# Case study: an antibody Fv on the Holliday junction resolvase RusA

The target is the Holliday junction resolvase RusA, a prophage-encoded endonuclease from Halanaerobium.

Target sequence: MEKFGFVVAGRPVPAQRMTQKSKWTKRARKSLQYQRDIAWLWKKASKGKKLKGDLKLSCEFYFNDKRHGDLSNLVKAVEDGLQYANAFDNDKQIKRYGKTGIFFDDEPRVVIRIEEI

Starting Fv (H: heavy chain, L: light chain, each numbered sequentially as shown): VH: EVQLQESGPSLVKPSQTLSLTCSVTGDSVSSNGWSWIRKFPGNKLEYMGYIKDDRDKFYHPSLKSRISITRDTSKNQYYLQLNSVTTEDTATYYCASLRLDVWGAGTTVTVSS VL: DIVLTQSPATLSVTPGDSVSLSCRASQSVDFDLHWYQQKSHESPRLLIKYVAISMSGIPSRFSGSGSGTDFTLSINSVETEDFGMYFCQQRKGPLRTFGGGTKLEIK

The two are predicted to dock like this:
């Protein structure tokens, strides 16, 4: 039963849906960079381990104001970042969410936990 | 960009009150939480407390009976008051924002008769 | 109260050595463990926040690891500028407790 956790500092950035004629190049770059930061910190925490079988993902998103994106897009950014890091083969492996939500305090961040179930 | 500067006496007699001022530049004192931290001889750090606003403060339990942290938004300053000092309060005192990772240069206060 | 115990108290090394500094918490601090450096006559400087996140401008030879109660600051190939005091700090509760420190000194 493998279990990992880590923190990504900074204001959580939601996944961006890229559509035809998108003018959100800066937002898309910011979203992709956030996912690369997730991937880098995953690799540090896990030493590049790939998780197999069914998974439980927990994402606690902390904001220092009430201006935040939708929870579903925030979770997708974490899932995409972890998949980019090869933390798992397919996000279908994620069968459950643990403690996941939007919270408020002075330090914008996300606390990510992922474990084999 | 954000800078903190401590000011106050370098020598205080036992049983007196130690009063220090932290001047904040580059940010409003009302937009952040601000801490006092001291370093004893022997290189030990002690977190003394913080103020975010007049109703959101924290004091170290061992100091709670004699410490007060206050602020003045019009002067952009916050303050430490430590009553009934003893020689064991001799230390270098820092004002800081832990969230911003900004520290003053520190001021050394000696408590001696 | 959460007590942080750092070991060793003093670590004597030659420049170029790689070292690890330990910090143990009396109860879980989850990921709210941070590392400071303080050189003589300077204010503390945050090196690593949330266990493993290096602050801007911190050399890559510094890295952090751990979770819960056991944490490590690693310095690969110590440079002469690295000598000084190292403190862990927890921020899980409002009492932001510091560890007792490790002095890194030249052998």
């Amino acid at each position: 039963m493998e279990k990992f956790g880590f923190v990504v500092a900074g204001r959580p950035v939601p996944a961006q849906r890229m559509t035809q004629k998108s003018k959100w190049t800066k937002r898309a770059r910011k979203s992709l960079q956030y996912q690369r930061d997730i991937a880098w910190l995953w690799k540090k925490a896990s030493k590049g381990k790939k998780l197999k079988g069914d998974l439980k993902l927990s994402c606690e998103f902390y904001f220092n104001d009430k201006r935040h994106g939708d929870l579903s897009n925030l979770v997708k950014a974490v899932e995409d970042g972890l998949q980019y890091a090869n933390a798992f083969d397919n996000d279908k492996q994620i069968k459950r969410y643990g403690k996941t939500g939007i919270f408020f305090d002075d330090e914008p961040r996300v606390v990510i936990r992922i474990e084999e179930i | 960009e954000v800078q903190l500067q401590e000011s106050g006496p370098s020598l205080v007699k036992p049983s007196q009150t130690l009063s220090l001022t932290c001047s904040v530049t580059g940010d409003s004192v009302s937009s952040n939480g601000w801490s006092w931290i001291r370093k004893f001889p022997g290189n030990k750090l002690e977190y003394m407390g913080y103020i975010k606003d007049d109703r959101d403060k924290f004091y170290h339990p061992s100091l709670k009976s004699r410490i007060s942290i206050t602020r003045d938004t019009s002067k952009n300053q916050y303050y430490l008051q430590l009553n009934s000092v003893t020689t064991e309060d001799t230390a270098t005192y820092y004002c800081a924002s832990l969230r911003l990772d900004v520290w003053g240069a520190g001021t050394t206060v000696t408590v001696s008769s | 109260d959460i007590v942080l115990t750092q070991s060793p108290a003093t670590l004597s090394v030659t420049p170029g050595d790689s070292v690890s500094l330990s910090c143990r918490a009396s109860q879980s601090v989850d990921f709210d463990l941070h590392w400071y450096q303080q050189k003589s006559h300077e204010s503390p400087r945050l090196l690593i926040k949330y266990v493993a996140i290096s602050m801007s401008g911190i050399p890559s030879r510094f890295s952090g690891s751990g979770s819960g109660t056991d944490f490590t600051l690693s310095i690969n190939s110590v440079e002469t500028e690295d000598f000084g005091m190292y403190f862990c700090q927890q921020r899980k509760g409002p009492l932001r407790t510091f560890g007792g420190g490790t002095k890194l000194e030249i052998k």

Structures and binding effects alike were computed with a model; nothing was measured.

## The second CDRs of both chains

The first variant, H:D53S/L:A52Y, put Ser for Asp in heavy CDR2 and Tyr for Ala in light CDR2. Its predicted affinity was much higher than the starting design's, and both edits were carried forward. H:Asp53 had made no steady contact, while H:Ser53 lightly touched target Asp106. L:Ala52 had offered only a backbone hydrogen bond to Lys44; L:Tyr52 lay against Phe6, Lys44 and Ala45. The gain came despite the loss of a salt bridge from H:Lys52 to Asp106. The larger aromatic surface at L:52 probably helped, but the two edits were not separated.

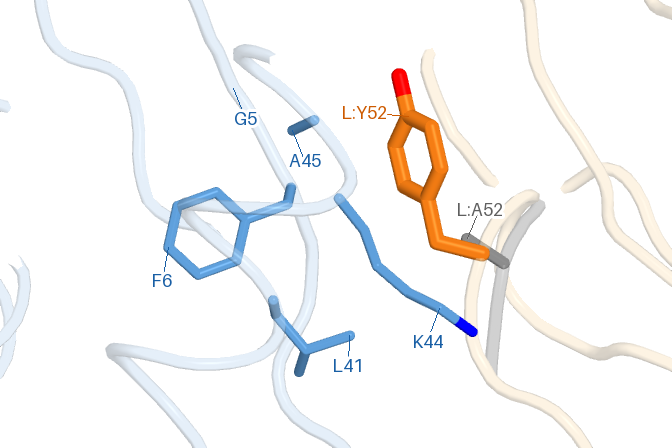
L:A52Y beside target residues Phe6, Lys44 and Ala45, with the old side chain in gray, the new one in orange and the target's residues in blue. Dashes in these pictures mark polar contacts in a single prediction; the text goes by what most predictions agree on, which may be fewer bonds.

## Light-chain positions 31 and 50 at the target strands

L:F31L/L:Y50R changed one aromatic residue in CDR1 and another in CDR2. The calculation strongly disfavored it, and the reference stood. L:Phe31 had packed against Gly5, Phe6 and Val7, and L:Tyr50 against Val7, Ala9 and Arg109. The model could not place either replacement reliably. An Arg at L:50 would bring positive charge towards Arg109, a likely part of the problem, though L:F31L may have contributed too.

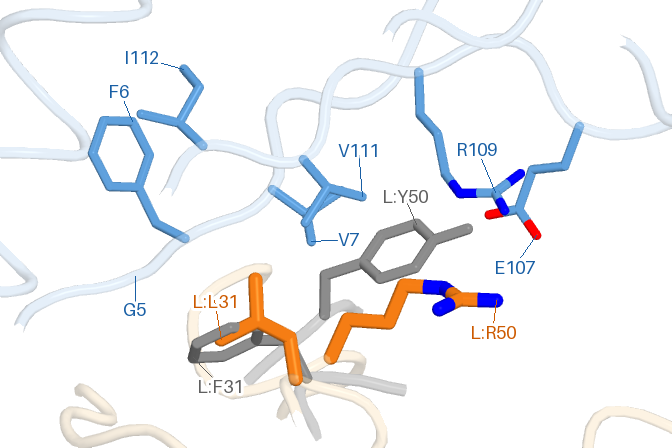
L:F31L and L:Y50R near target residues Gly5, Phe6, Val7 and Arg109.

L:F31I/L:Y50L tried uncharged, aliphatic side chains at the same two positions. This was again a far poorer predicted binder than the reference, which was kept. The same strand contacts were at stake, and once more neither new side chain had a trustworthy position. Because these residues are greasy but not aromatic, the result suggests that hydrophobicity alone was not enough for the pair. Which position mattered more remained open.

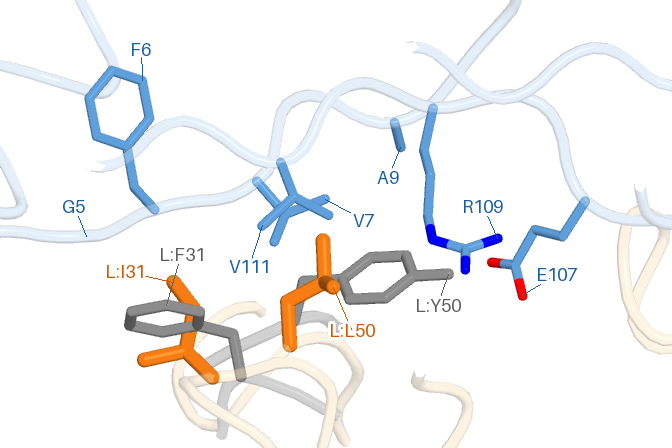
L:F31I and L:Y50L near target residues Gly5, Phe6, Val7, Ala9 and Arg109.

## The light chain's charged positions and their neighbors

L:D30E/L:I53L lengthened an acidic side chain in CDR1 and reshaped an aliphatic one in CDR2. The variant scored below the reference and was set aside. L:Glu30 kept the salt bridge that L:Asp30 had made with target Arg113. L:Leu53 kept the contact with Leu41 and added one with Ala9, while H:Ser53 gained a hydrogen bond to Asp106. These contacts do not explain the predicted loss.

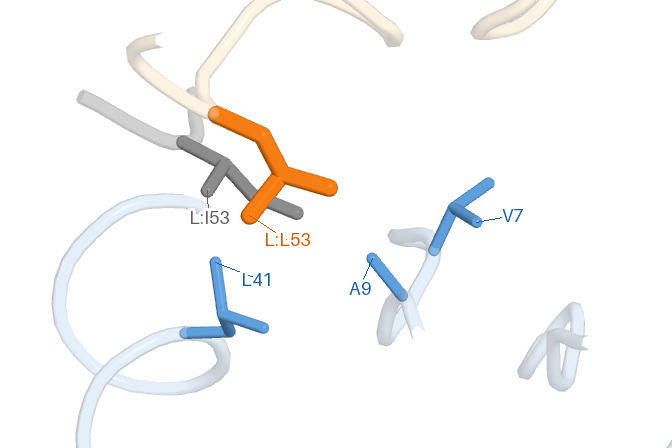
L:I53L near target residues Val7, Ala9 and Leu41.

L:K49D/L:S54T reversed a charge at a framework position and added a methyl group in CDR2. It was predicted to be severely damaging, so the reference was unchanged. L:Lys49 had only grazed Ala9, whereas L:Asp49 sat close to the target's Glu107. That meeting of two negative charges is the likeliest reason. L:54 had no steady contact before or after. New hydrogen bonds from H:Gly33 and H:Ser53 to Asp106 did not rescue the prediction, and L:Tyr50 lost its contact with Ala9.

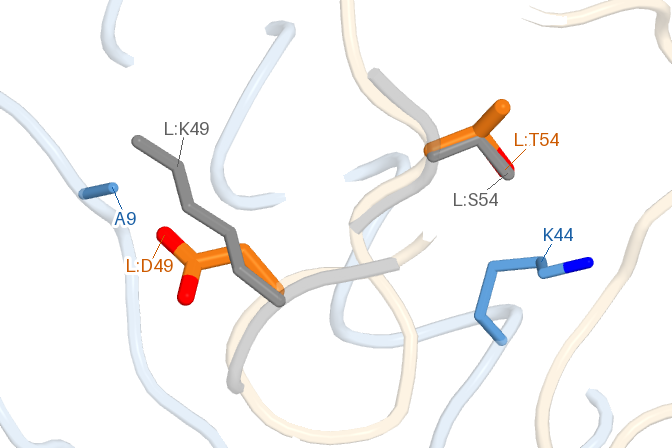
L:K49D and L:S54T near target residues Ala9 and Lys44.

L:D30Y/L:Y50S replaced the acid in CDR1 with an aromatic residue and the aromatic residue in CDR2 with a small polar one. Predicted affinity was far lower, and neither edit was kept. The reference had L:Asp30 paired with Arg113 and L:Tyr50 packed against Val7, Ala9 and Arg109. Neither replacement was placed with confidence. Tyr cannot supply the negative charge that Arg113 had been meeting, and Ser offers little surface, so either edit could plausibly have done harm.

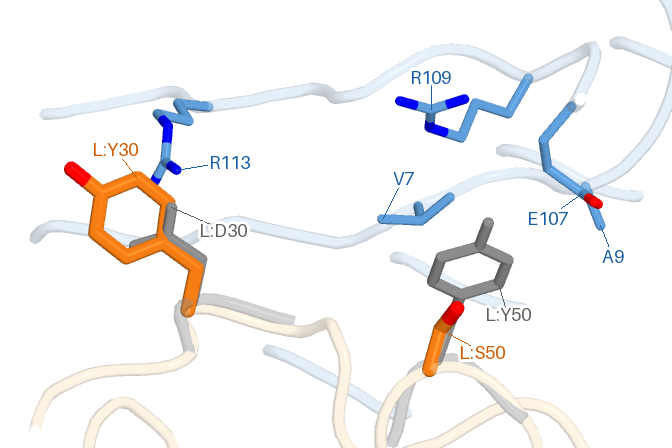
L:D30Y and L:Y50S, laid onto the earlier design's pose, near target residues Val7, Ala9, Arg109 and Arg113.

H:S53A/L:K49P removed a hydroxyl from heavy CDR2 and a positive charge from the light-chain framework. The calculation disfavored this pair by a wide margin, leaving the reference in place. Both original residues had made only slight contacts, H:Ser53 with Asp106 and L:Lys49 with Ala9, and the model gave no dependable position for the new ones. Losing polarity beside an acidic target residue may have counted, but the pair does not show which edit was costly.

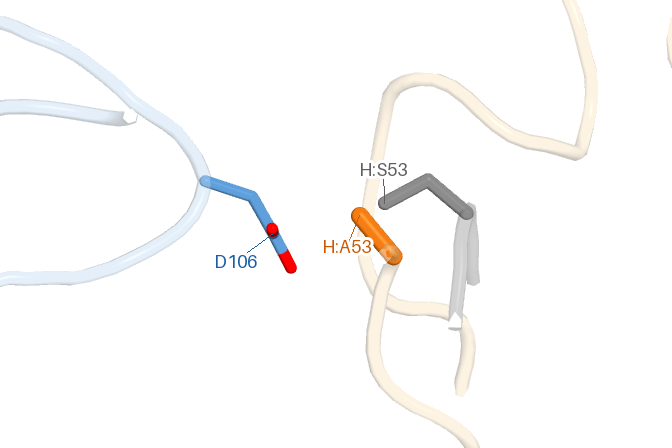
H:S53A near target residue Asp106.

## Light-chain surfaces facing the strands and helix

L:I53T/L:R91T introduced Thr in both CDR2 and CDR3. The variant scored above the reference and replaced it, so both edits were carried forward. L:Ile53 had packed against Leu41, while L:Thr53 only brushed Val7 and Leu41. Position L:91 had no steady target contact with either residue. H:Leu98 gained a contact with Asp106, but the contacts leave the predicted improvement largely unexplained.

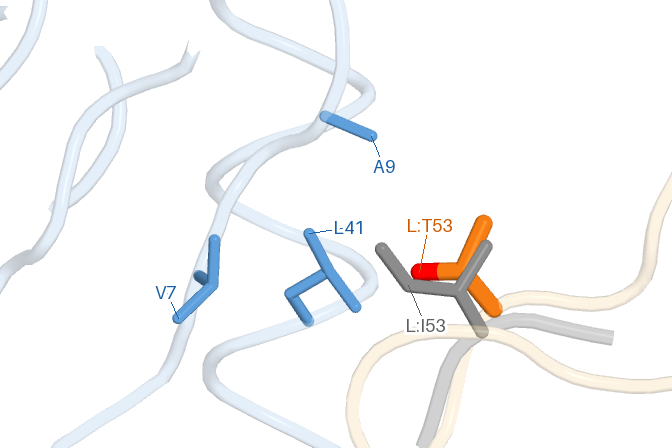
L:I53T near target residues Val7, Ala9 and Leu41.

H:K57T/L:F31Y exchanged a charged residue for a polar one in heavy CDR2 and gave the aromatic residue in light CDR1 a hydroxyl. The pair was predicted to be tolerated, with no real change, and the reference stayed as it was. H:57 touched nothing steadily in either form. L:Tyr31 still packed against Gly5 and Phe6, reached Val7, and formed a hydrogen bond to the backbone of Gly5. Keeping the aromatic ring probably preserved most of what the site needed.

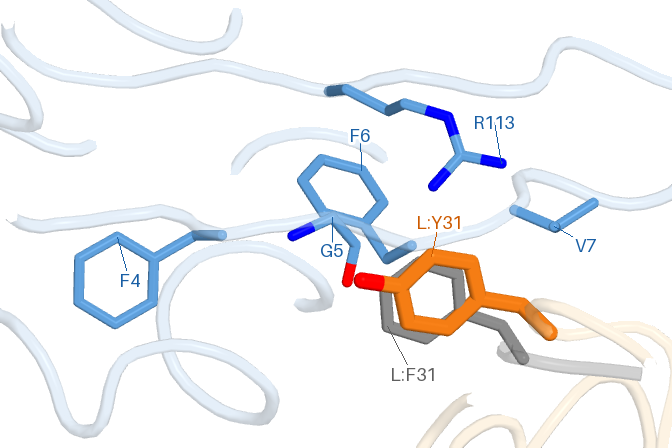
L:F31Y near target residues Gly5, Phe6 and Val7.

L:Y50F/L:Y52F removed the hydroxyl from each CDR2 tyrosine. The variant scored level with the reference, which was retained. L:Phe50 kept the packing against Val7, Ala9, Glu107 and Arg109 but lost the hydrogen bond to Glu107. L:Phe52 kept all its contacts with Phe6, Lys44 and Ala45. Elsewhere, H:Arg99 gained a salt bridge with Glu107. The rings therefore seem to matter more than the hydroxyls, although that new salt bridge may have offset a small loss.

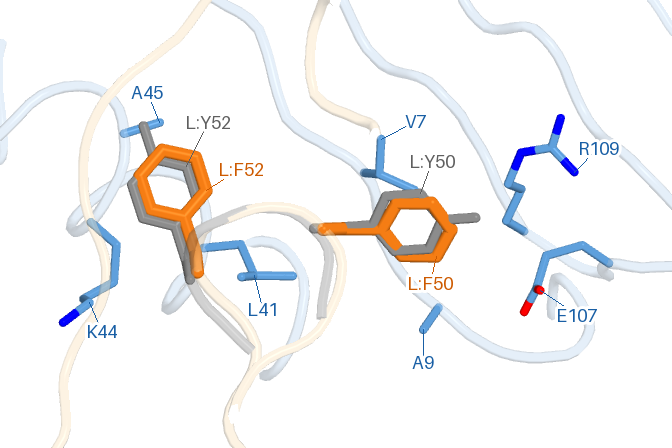
L:Y50F and L:Y52F near target residues Val7, Ala9, Lys44, Ala45, Glu107 and Arg109.

## Heavy CDR3 and the light-chain acid at Arg113

H:L100G/L:D30E cut a side chain back to hydrogen in heavy CDR3 and lengthened the acid in light CDR1. It was a better predicted binder than the reference, and both edits were carried forward. H:100 made no steady contact before or after. L:Glu30 preserved the salt bridge with Arg113, as charge would lead one to expect. L:Phe31 gained Val7, but H:Leu98 lost Asp106, L:Tyr52 lost Phe6, and L:Lys92 now lay near the like-charged Arg113. This mixed picture does not account for the improvement.

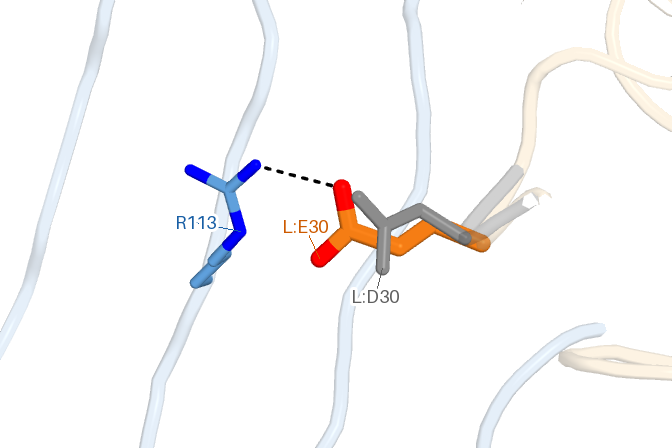
L:D30E near target residue Arg113.

## Heavy CDR2 at Asp106, with light CDR2 alongside

H:S53D/L:Y52G restored the starting Asp in heavy CDR2 and stripped the side chain from light CDR2. Predicted affinity fell sharply, and the reference was kept. H:Ser53 had made hydrogen bonds to Asp106 through both its backbone and its side chain; H:Asp53 made no steady contact. L:Tyr52 had covered Trp40, Leu41, Lys44 and Ala45, of which L:Gly52 merely touched Leu41. Both changes look unfavorable, one through like charge and the other through lost surface.

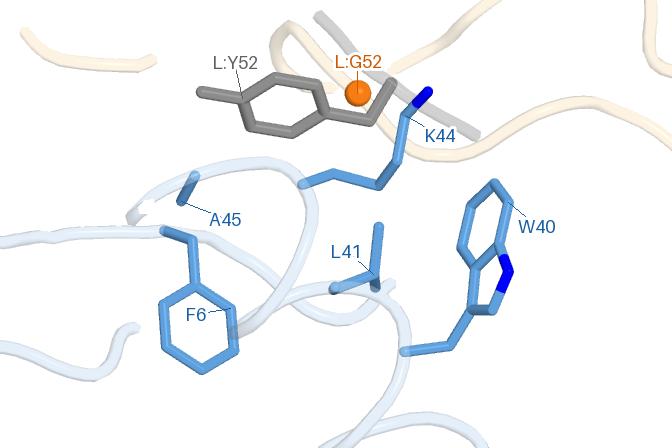
L:Y52G near target residues Trp40, Leu41, Lys44 and Ala45.

H:G33A/L:F31W added a methyl group in heavy CDR1 and a larger aromatic residue in light CDR1. The calculation found it about equal to the reference, so neither edit was adopted. H:Ala33 made a fuller contact with Asp106 than H:Gly33 had. L:Trp31 packed against Gly5, Phe6 and Arg113 and formed a hydrogen bond to the backbone of Gly5, though it gave up Val7. An aromatic side chain again appeared to suit this position.

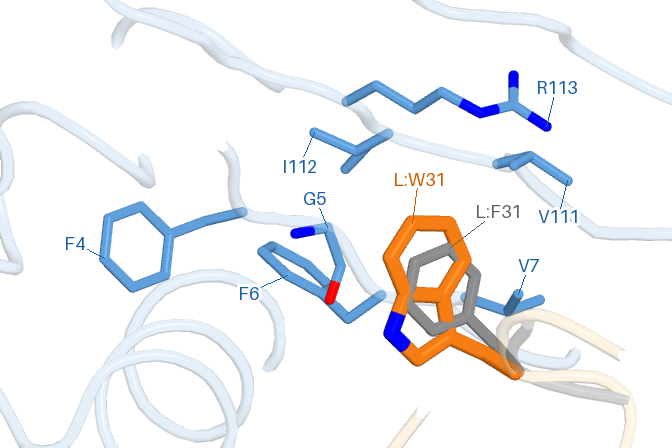
L:F31W near target residues Gly5, Phe6, Val7 and Arg113.

H:S53D/L:T53V placed Asp in heavy CDR2 again, this time with a nonpolar residue in light CDR2. It was predicted to be far poorer than the reference, which remained in force. Both hydrogen bonds from H:Ser53 to Asp106 disappeared. L:Val53 packed against Leu41, and L:Tyr52 remained aromatic, so loss of that ring cannot explain this result. Repulsion between H:Asp53 and Asp106 is a reasonable inference, but L:T53V was not tested alone.

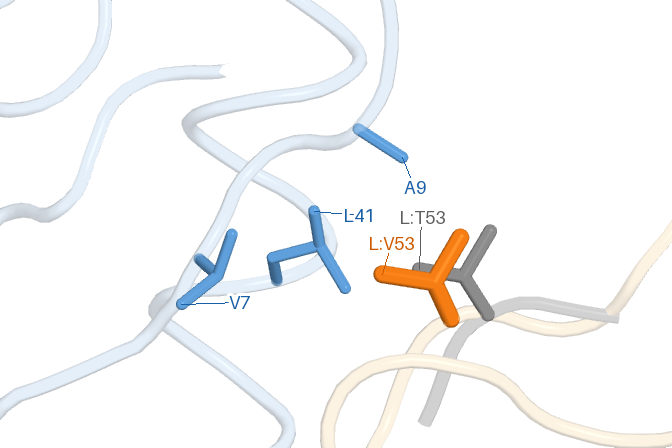
L:T53V near target residues Val7, Ala9 and Leu41.

## Heavy CDR1 and CDR3, and light CDR2 and CDR3

H:G33R/L:Y50V brought a long, charged side chain into heavy CDR1 and a small aliphatic one into light CDR2. The pair scored far below the reference and was dropped. H:Gly33 had only skimmed Asp106, while L:Tyr50 had packed against Val7, Ala9 and Arg109 and hydrogen-bonded to Glu107. No reliable placement emerged for either new residue. The loss of the aromatic ring at L:50 is one plausible cause; the bulk at H:33 is another.

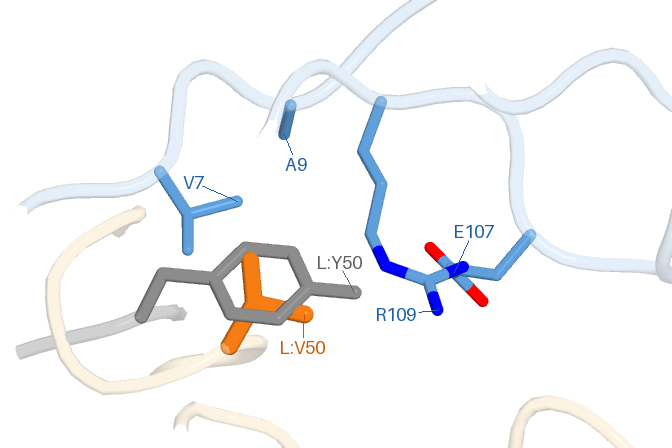
L:Y50V near target residues Val7, Ala9, Glu107 and Arg109.

H:G100M/L:Y52A enlarged a heavy CDR3 residue and shrank the light CDR2 aromatic to a methyl group. It was predicted to be strongly damaging, and the reference held. H:100 still had no steady contact. L:Ala52 kept only faint touches on Leu41 and Lys44, where L:Tyr52 had also covered Trp40 and Ala45. New contacts from H:Lys52 and H:Leu98 to Asp106 did not compensate. Lost aromatic surface is the clearest candidate, though H:G100M was not isolated.

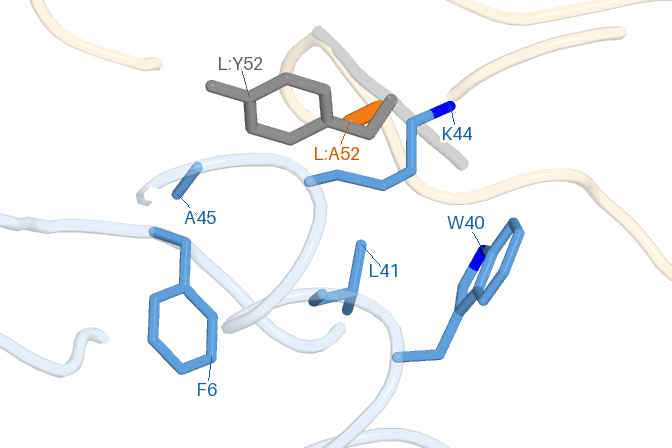
L:Y52A near target residues Trp40, Leu41, Lys44 and Ala45.

L:Y50P/L:R96Y altered CDR2 and CDR3 of the light chain. This was a much poorer predicted binder, and the reference did not change. L:Pro50 kept Val7 but lost Ala9, Arg109 and the hydrogen bond to Glu107. L:Arg96 had formed a salt bridge with Glu107; L:Tyr96 made no steady contact. Removing a positive charge opposite an acid probably hurt, alongside the lost packing.

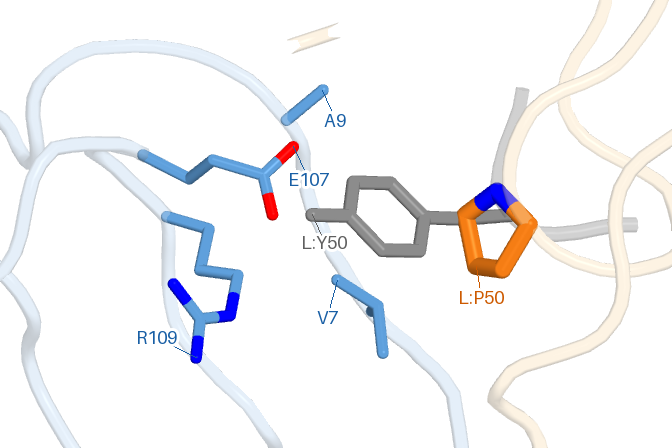
L:Y50P near target residues Val7, Ala9, Glu107 and Arg109.

H:R99V/L:Y52K replaced a charged heavy CDR3 residue with an aliphatic one and the light CDR2 aromatic with a charged one. The calculation disfavored it heavily, and neither edit was kept. H:Arg99 had hydrogen-bonded to the backbone of Asp106 and packed against Glu107 and Pro108; H:Val99 barely met the two acids. L:Lys52 retained Lys44 and Ala45 but lost Trp40 and Leu41. Placing Lys against target Lys44 was probably unfavorable, as was losing Arg beside acids.

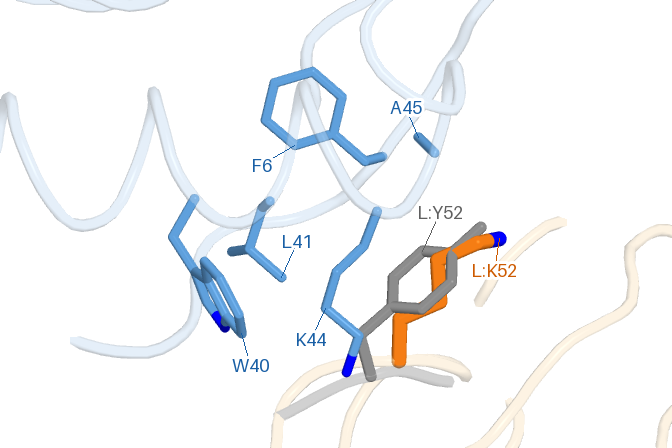
L:Y52K near target residues Trp40, Leu41, Lys44 and Ala45.

## The resulting interface

The overall best was the reference carrying H:D53S/H:L100G/L:D30E/L:A52Y/L:I53T/L:R91T. Its predicted affinity was far higher than the starting design's, with a confidently modelled interface.

Best design: VH: EVQLQESGPSLVKPSQTLSLTCSVTGDSVSSNGWSWIRKFPGNKLEYMGYIKSDRDKFYHPSLKSRISITRDTSKNQYYLQLNSVTTEDTATYYCASLRGDVWGAGTTVTVSS VL: DIVLTQSPATLSVTPGDSVSLSCRASQSVEFDLHWYQQKSHESPRLLIKYVYTSMSGIPSRFSGSGSGTDFTLSINSVETEDFGMYFCQQTKGPLRTFGGGTKLEIK

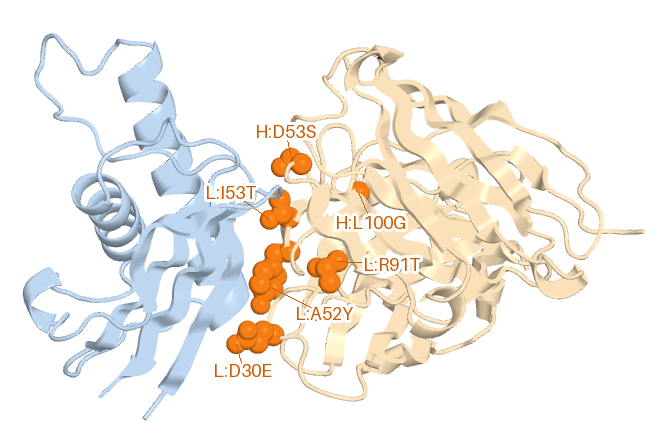
The whole final complex, with the target in pale blue, the binder in pale orange and the side chains that differ from the start as orange spheres.

## What this target wants from a binder

The predictions favor a light chain that sets aromatic rings against the target's strands and helix. L:31 accepted Phe, Tyr or Trp. L:50 and L:52 did well with Tyr, and Phe at both was tolerated. Every non-aromatic replacement tried at these three positions after Tyr52 was adopted fell in a strongly disfavored variant, although always beside another edit.

Around the rings, the predictions favor matched charge: an acid at L:30 for Arg113, and positive residues at L:49, L:96 and H:99 near Glu107 and Asp106. At H:53, Ser is preferred; Asp appeared in two strongly disfavored variants, and Ala in one. Small residues suited H:33 and H:100, while Arg and Met there came only with a damaging partner, so their own cost is uncertain. Thr at L:53 was favored for reasons the contacts do not reveal.

What to avoid, then, is negative charge facing Asp106 or Glu107, positive charge facing Lys44 or Arg109, and the loss of aromatic surface from light CDR1 and CDR2.